User: How does this 79-residue minibinder sit on its target, an NTP pyrophosphohydrolase MazG-like domain-containing protein from Flavobacteriales?

Target: MDKLISNVKTWASDKNLLKEENIHAQMLKVLEEVGETAGAILKKKDQEIIDGLGDSFVTLIILCYQLNLEPKDCLQKAWNEIKNRKGKTVNGTFIREE

Starting binder: SAEEARRRRILADTLLAIFYRGIKILVAMSPGPPAYIARLEPQAFAEADRVGQAIVDGDEDGFDRPHRRFIRILRRIVQ

Reply: All structures and outcomes here are computed, with nothing measured experimentally. The binder lays its first and third helices against a helical stretch of the target. From the first, Leu11, Leu15 and Phe19 cover target Leu31, Val34, Gly35, Ala38 and Ile41, a largely nonpolar strip. From the third, Phe63 and His67 lie over target Gly39 and Gly35, respectively, while Asp64 and Arg75 form salt bridges with target Lys43 and Glu32.

User: Binder Phe19 touches target Leu31 and Gly35, His67 touches target Gly35 and Glu36, and Val56, in the second helix, has no steady target contact. Is the Phe19Trp + Val56Leu + His67Phe mutant predicted to bind more strongly than the start?

Reply: Yes, the prediction is stronger, and it becomes the incumbent, the design that further substitutions build on. Trp19 keeps the old contacts and adds a hydrogen bond to the backbone of target Leu31. Phe67 extends its packing to target Glu32, while Leu56 stays off the interface. Glycine leaves room for broad rings, which may explain the gain, though no substitution can be credited alone.

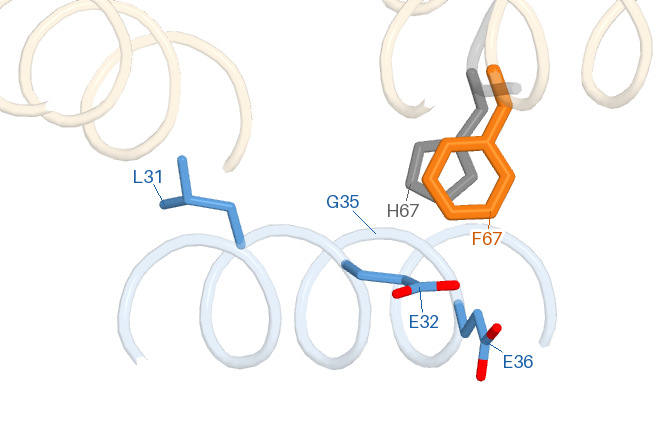
His67Phe is shown with the old side chain gray, the new one orange, and target Leu31, Glu32, Gly35 and Glu36 blue. These views use one predicted model apiece and draw its polar contacts as dashes; a bond that most other predictions lack is treated as absent in the text.

User: Binder Trp19 has that hydrogen bond, Phe63 rests on target Gly39 and Leu42, and Val78 meets target His24. Would Trp19Phe + Phe63Tyr + Val78Glu be expected to bind less well than the incumbent?

Reply: Yes, less well, by prediction. Tyr63 hydrogen-bonds to the backbone of target Gly35, and Glu78 touches target His24 and Ala25. Phe19, however, loses hold of target Leu31, which may outweigh those additions.

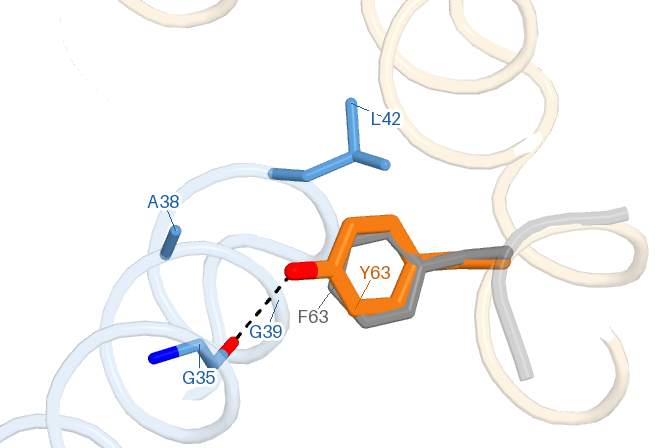
Phe63Tyr is shown beside target Gly35, Ala38, Gly39 and Leu42.

User: What is the expected affinity change for Phe63Tyr + Phe67His, which replaces the binder rings over target Gly39 and Gly35?

Reply: A decrease is expected. Tyr63 hydrogen-bonds to the backbone of both glycines, but His67 loses target Glu32 and Val78 loses target His24. Polar groups give up water to enter an interface, so the new hydrogen bonds may not repay their cost.

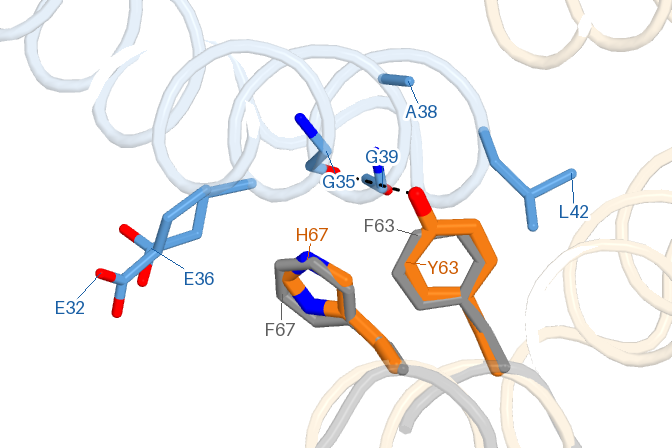
Phe63Tyr and Phe67His appear with target Glu32, Gly35, Glu36, Gly39 and Leu42.

User: Binder Arg6 hydrogen-bonds to Asn91 in a target loop, while Trp19 and Phe67 share target Gly35. Does Arg6Ala + Trp19Phe + Phe67His make a better predicted binder?

Reply: No, a far worse one is predicted. Ala6 has no steady contact, Phe19 lacks the backbone hydrogen bond, and His67 misses target Glu32. Leu56 is still present, which suggests it cannot sustain the earlier gain through these losses.

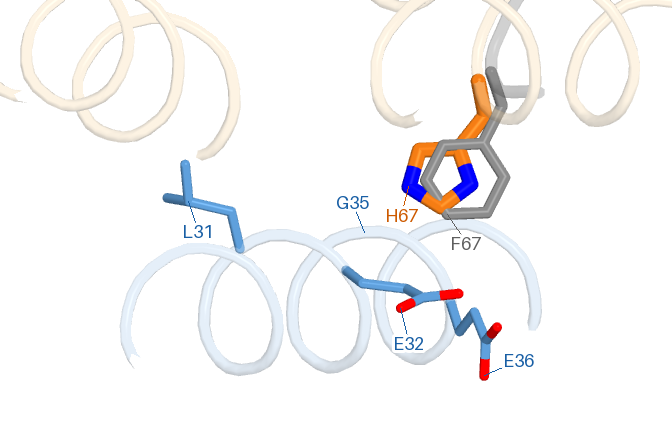
Phe67His is drawn with target Leu31, Glu32, Gly35 and Glu36.

User: Binder Glu60 lies against target Lys43, and Phe67 against target Glu32, Gly35 and Glu36. How would modelled binding shift with Glu60Tyr + Phe67Ala?

Reply: It would likely weaken sharply. The binder cannot be placed reliably, so its new contacts are unknown. Stripping away the ring over target Gly35 is a plausible cause, as is removing a negative charge near the lysine.

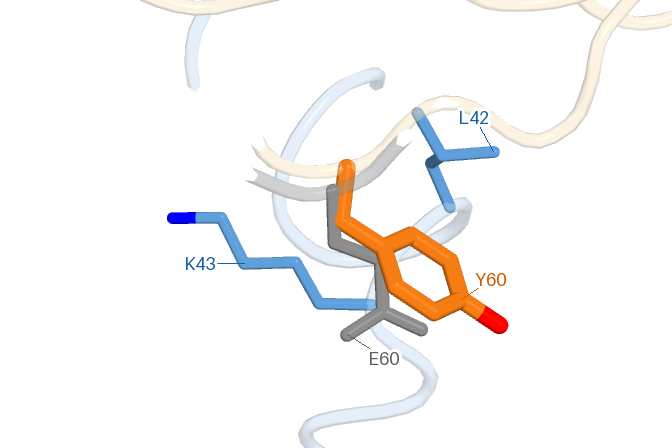
Glu60Tyr is shown near target Leu42 and Lys43.

User: Binder Phe63 covers target Gly39 and Leu42, and Ile71 touches target Glu32. Is Phe63Leu + Ile71Leu computed to be stronger than the incumbent?

Reply: No, it is computed to be weaker. Leu71 keeps its contact, but Leu63 only grazes target Gly39, Leu42 and Lys43. Although binder Ile55 and Glu60 now reach target Leu42, leucine probably fills the space over the glycine less well than a ring.

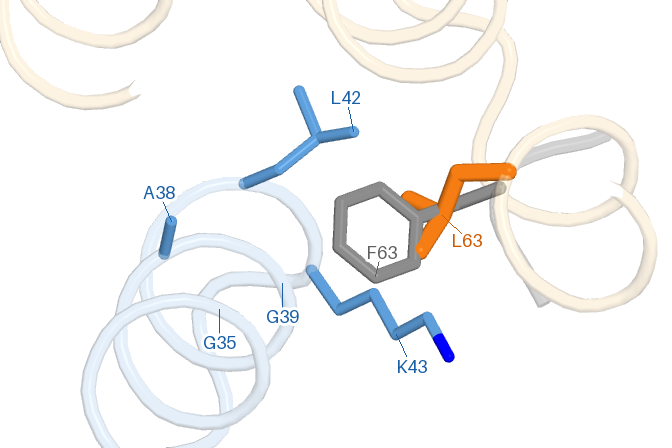
Phe63Leu appears with target Gly35, Ala38, Gly39, Leu42 and Lys43.

User: Binder Phe67 spans target Glu32, Gly35 and Glu36, while Arg75 touches target Leu28 and pairs with Glu32. Would Phe67Lys + Arg75Lys be predicted to bind less well?

Reply: Yes, weaker binding is predicted. Lys67 forms a salt bridge with target Glu36 but leaves Glu32 and Gly35. Lys75 keeps target Leu28 and loses its salt bridge. Matching the charge of this acidic patch seems insufficient without the ring's packing and arginine's reach.

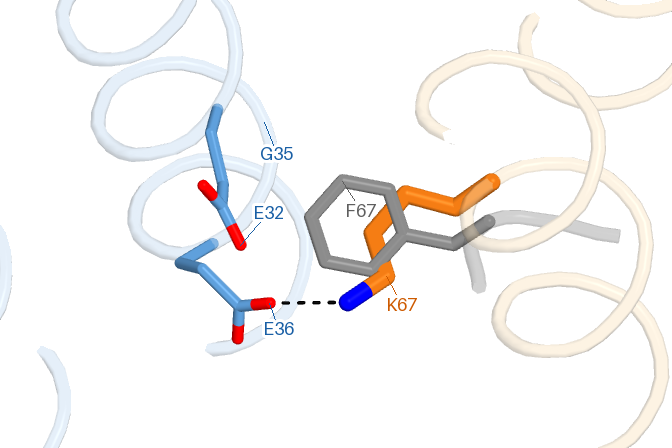
Phe67Lys is drawn beside target Glu32, Gly35 and Glu36.

User: Binder Ala17, in the first helix, and Pro66, in the third, make no steady target contact. What affinity change is expected for Ala17Ser + Pro66Ala?

Reply: An increase is expected, and this mutant becomes the incumbent. Neither new residue engages the target, but binder Leu26 gains contact with target Met27. Proline lacks the backbone hydrogen that helices use, so replacing it may steady the third helix, though the serine's part cannot be separated.

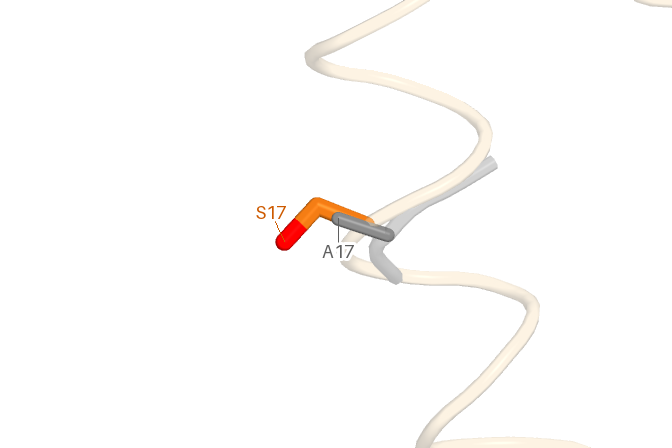
Ala17Ser is shown with no target residue close enough to draw.

User: Binder Lys24, in the first helix, and Pro42, in the second, also sit off the interface. Does Lys24Pro + Pro42Ala improve predicted binding?

Reply: Yes, it does in the prediction, and both join the incumbent. They remain off the interface, while binder Glu60 picks up target Leu42. The contacts do little to explain the gain. A subtle change in helix shape is possible, but with one proline added and another removed, no simple rule against proline follows.

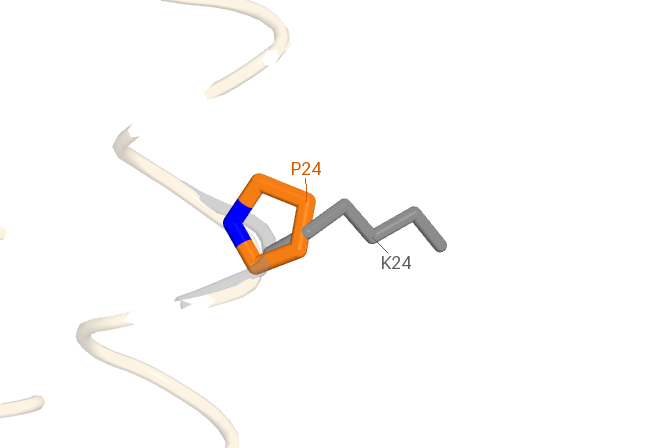
Lys24Pro appears with no target residue near enough to include.

User: Binder Ile18 brushes target Leu31 and Val34, and Phe63 sits on target Gly39 and Leu42. How would computed binding shift with Ile18Val + Phe63Met?

Reply: It would likely weaken greatly. Both new residues keep the same partners, and binder Ile25 loses target Met27. That hardly explains so large a drop, although flexible methionine may be a poor substitute for a flat ring.

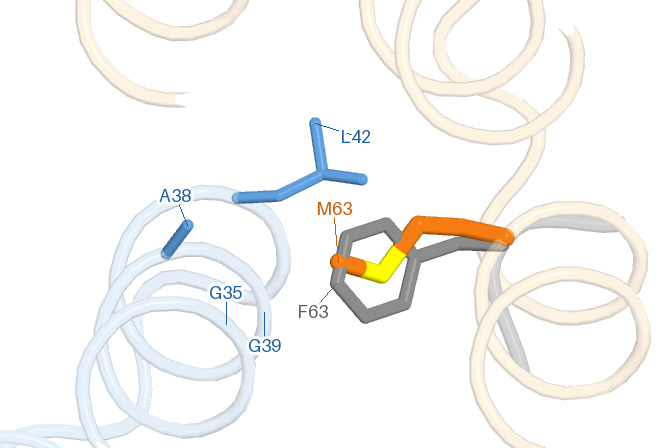
Phe63Met is shown with target Gly35, Ala38, Gly39 and Leu42.

User: Binder Arg8 and Ile55 both touch target Leu42, and Leu74 meets target Leu28 and Leu31. Is Arg8Lys + Ile55Leu + Leu74Ile a stronger predicted binder than the incumbent?

Reply: No, it is predicted to be weaker. Leu55 keeps its contact and binder Leu15 gains target Gly35, but Lys8 loses target Leu42 and Ile74 loses target Leu31. Even these conservative substitutions alter length or branching, which probably loosens the fit.

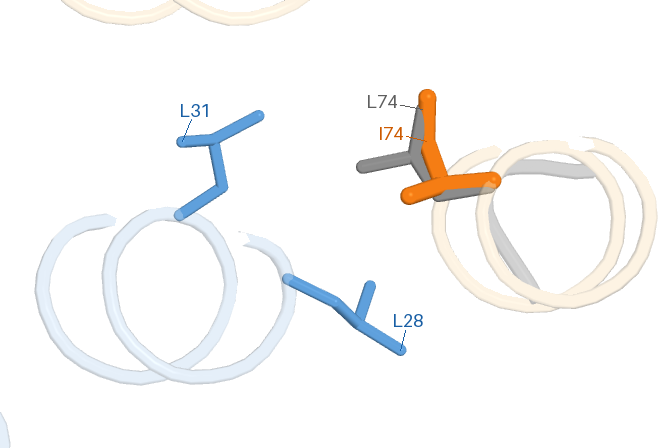
Leu74Ile is drawn next to target Leu28 and Leu31.

User: Binder Leu11 nestles against target Ala38, Ile41 and Leu42, and Phe63 against target Gly39 and Leu42. Would Leu11Gln + Phe63Ala be expected to bind less well?

Reply: Yes, far less well, by prediction. No dependable arrangement of the complex emerges. Losing the ring while adding a polar group probably leaves the nonpolar patch around target Leu42 poorly covered.

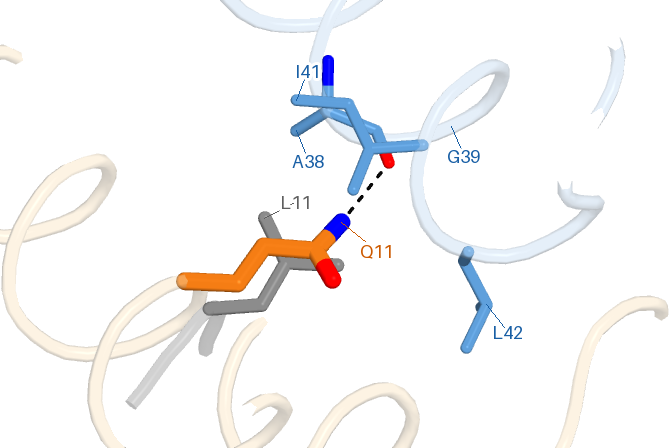
Leu11Gln appears with target Ala38, Gly39, Ile41 and Leu42.

User: Binder Leu11 covers that patch, while Leu26 touches target Met27, Leu28 and Leu31 and hydrogen-bonds through its backbone to target His24. What is the expected affinity change for Leu11Gly + Leu26Met?

Reply: None to speak of is expected, so the incumbent stays. Gly11 has no steady contact, and binder Arg8 loses target Leu42. Met26 keeps the hydrogen bond and lies against target His24, Met27 and Leu28. Either Leu11 matters less than its contacts suggest, or the methionine offsets its loss.

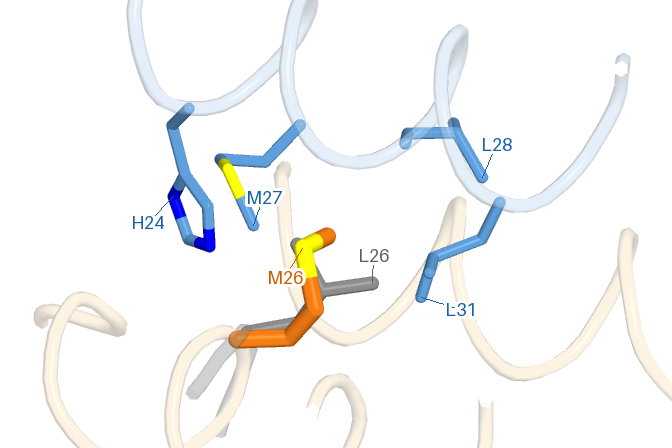
Leu26Met is shown among target His24, Met27, Leu28 and Leu31.

User: Binder Leu15 rests on target Val34 and Ala38, and Phe67 on target Glu32, Gly35 and Glu36. Does Leu15Glu + Phe67Leu make a better modelled binder?

Reply: No, a much worse one is predicted, with a placement too uncertain to read contacts from. Glutamate would bring a charge onto a nonpolar surface, and leucine offers less area than the ring. Either could contribute.

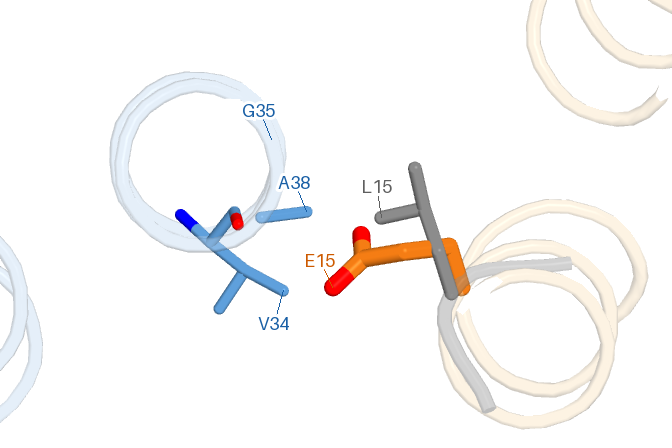
Leu15Glu is drawn with target Val34, Gly35 and Ala38.

User: Binder Ile55 touches target Leu42, Asp64 pairs with target Lys43, and Leu74 meets target Leu28 and Leu31. How would predicted binding shift with Ile55Ala + Asp64Glu + Leu74Phe?

Reply: It would likely fall a long way. Ala55 scarcely reaches target Leu42, and Glu64 loses the salt bridge despite keeping the charge. Phe74 retains its partners, but binder Ile25 and Val78 lose target Met27 and Ala25, respectively. Side-chain size seems to matter alongside chemical class.

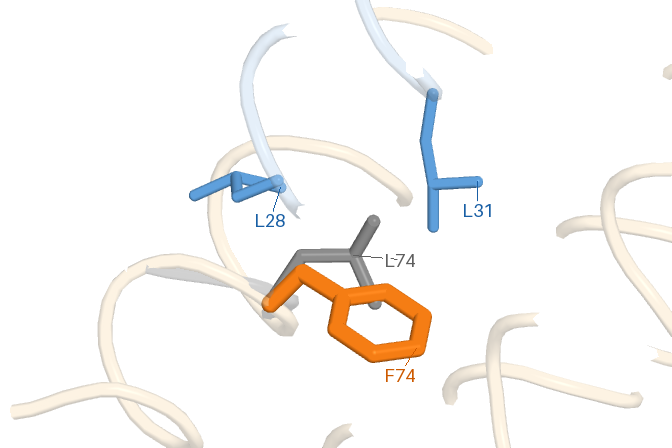
Leu74Phe appears beside target Leu28 and Leu31.

User: Binder Trp19 covers target Leu31 and Gly35 and hydrogen-bonds to the former's backbone, while binder Ala35, in the second helix, has no steady contact. Is Trp19Phe + Ala35Pro predicted to be stronger than the incumbent?

Reply: No, the prediction is far weaker. Phe19 only skims those residues and cannot form the bond. Binder Leu26 loses target His24 and Leu31, and Ile25 loses target Met27. The smaller ring may loosen this region, though Pro35, still off the interface, could also distort its helix.

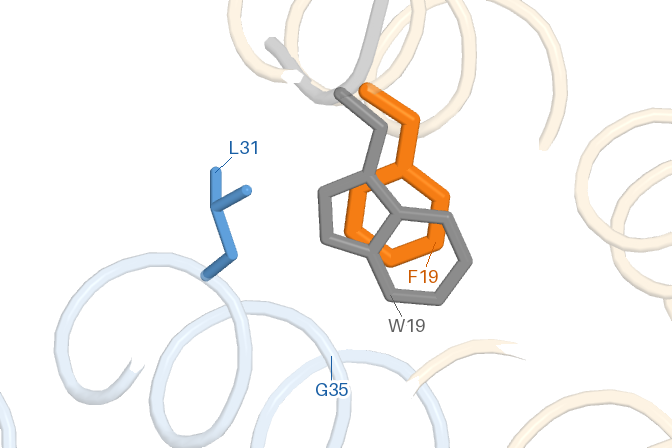
Trp19Phe is shown against target Leu31 and Gly35.

User: Which design comes out best, and what does this target want from a binder?

Reply: The best carries Ala17Ser + Phe19Trp + Lys24Pro + Pro42Ala + Val56Leu + Pro66Ala + His67Phe. It is predicted to bind far better than the start, with a confidently modelled interface.

Final binder: SAEEARRRRILADTLLSIWYRGIPILVAMSPGPPAYIARLEAQAFAEADRVGQAILDGDEDGFDRAFRRFIRILRRIVQ

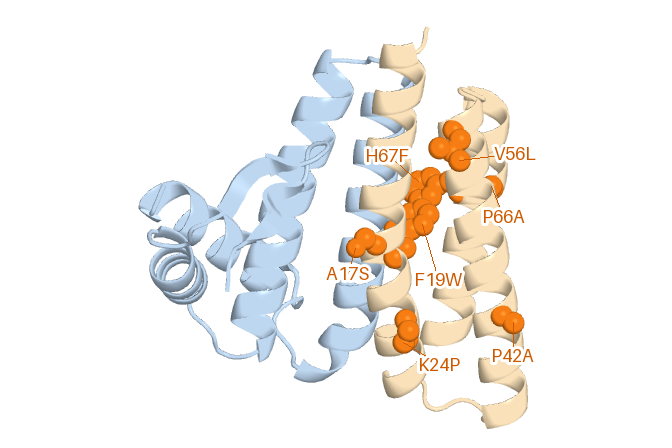
The final complex shows the target in pale blue and the binder in pale orange, with side chains that differ from the start as orange spheres.

The predictions favor aromatic rings over target Gly35 and Gly39: phenylalanine at binder positions 63 and 67, and tryptophan at 19, which also hydrogen-bonds to the target backbone. Around them, aliphatic binder residues such as Leu15, Ile55 and Leu74 cover nonpolar surface, while positions 11 and 26 tolerate at least one joint change. Binder Glu4, Asp64 and Arg75 supply salt bridges to target Lys44, Lys43 and Glu32, respectively. Positions off the interface also deserve attention, since they can improve predicted binding.

The predictions disfavor mutants that shrink those rings or make 63 and 67 polar, put a charge at 15, or disturb packing and salt bridges through seemingly conservative swaps. Because every mutant combines substitutions, each of these preferences is an inference from the overall pattern.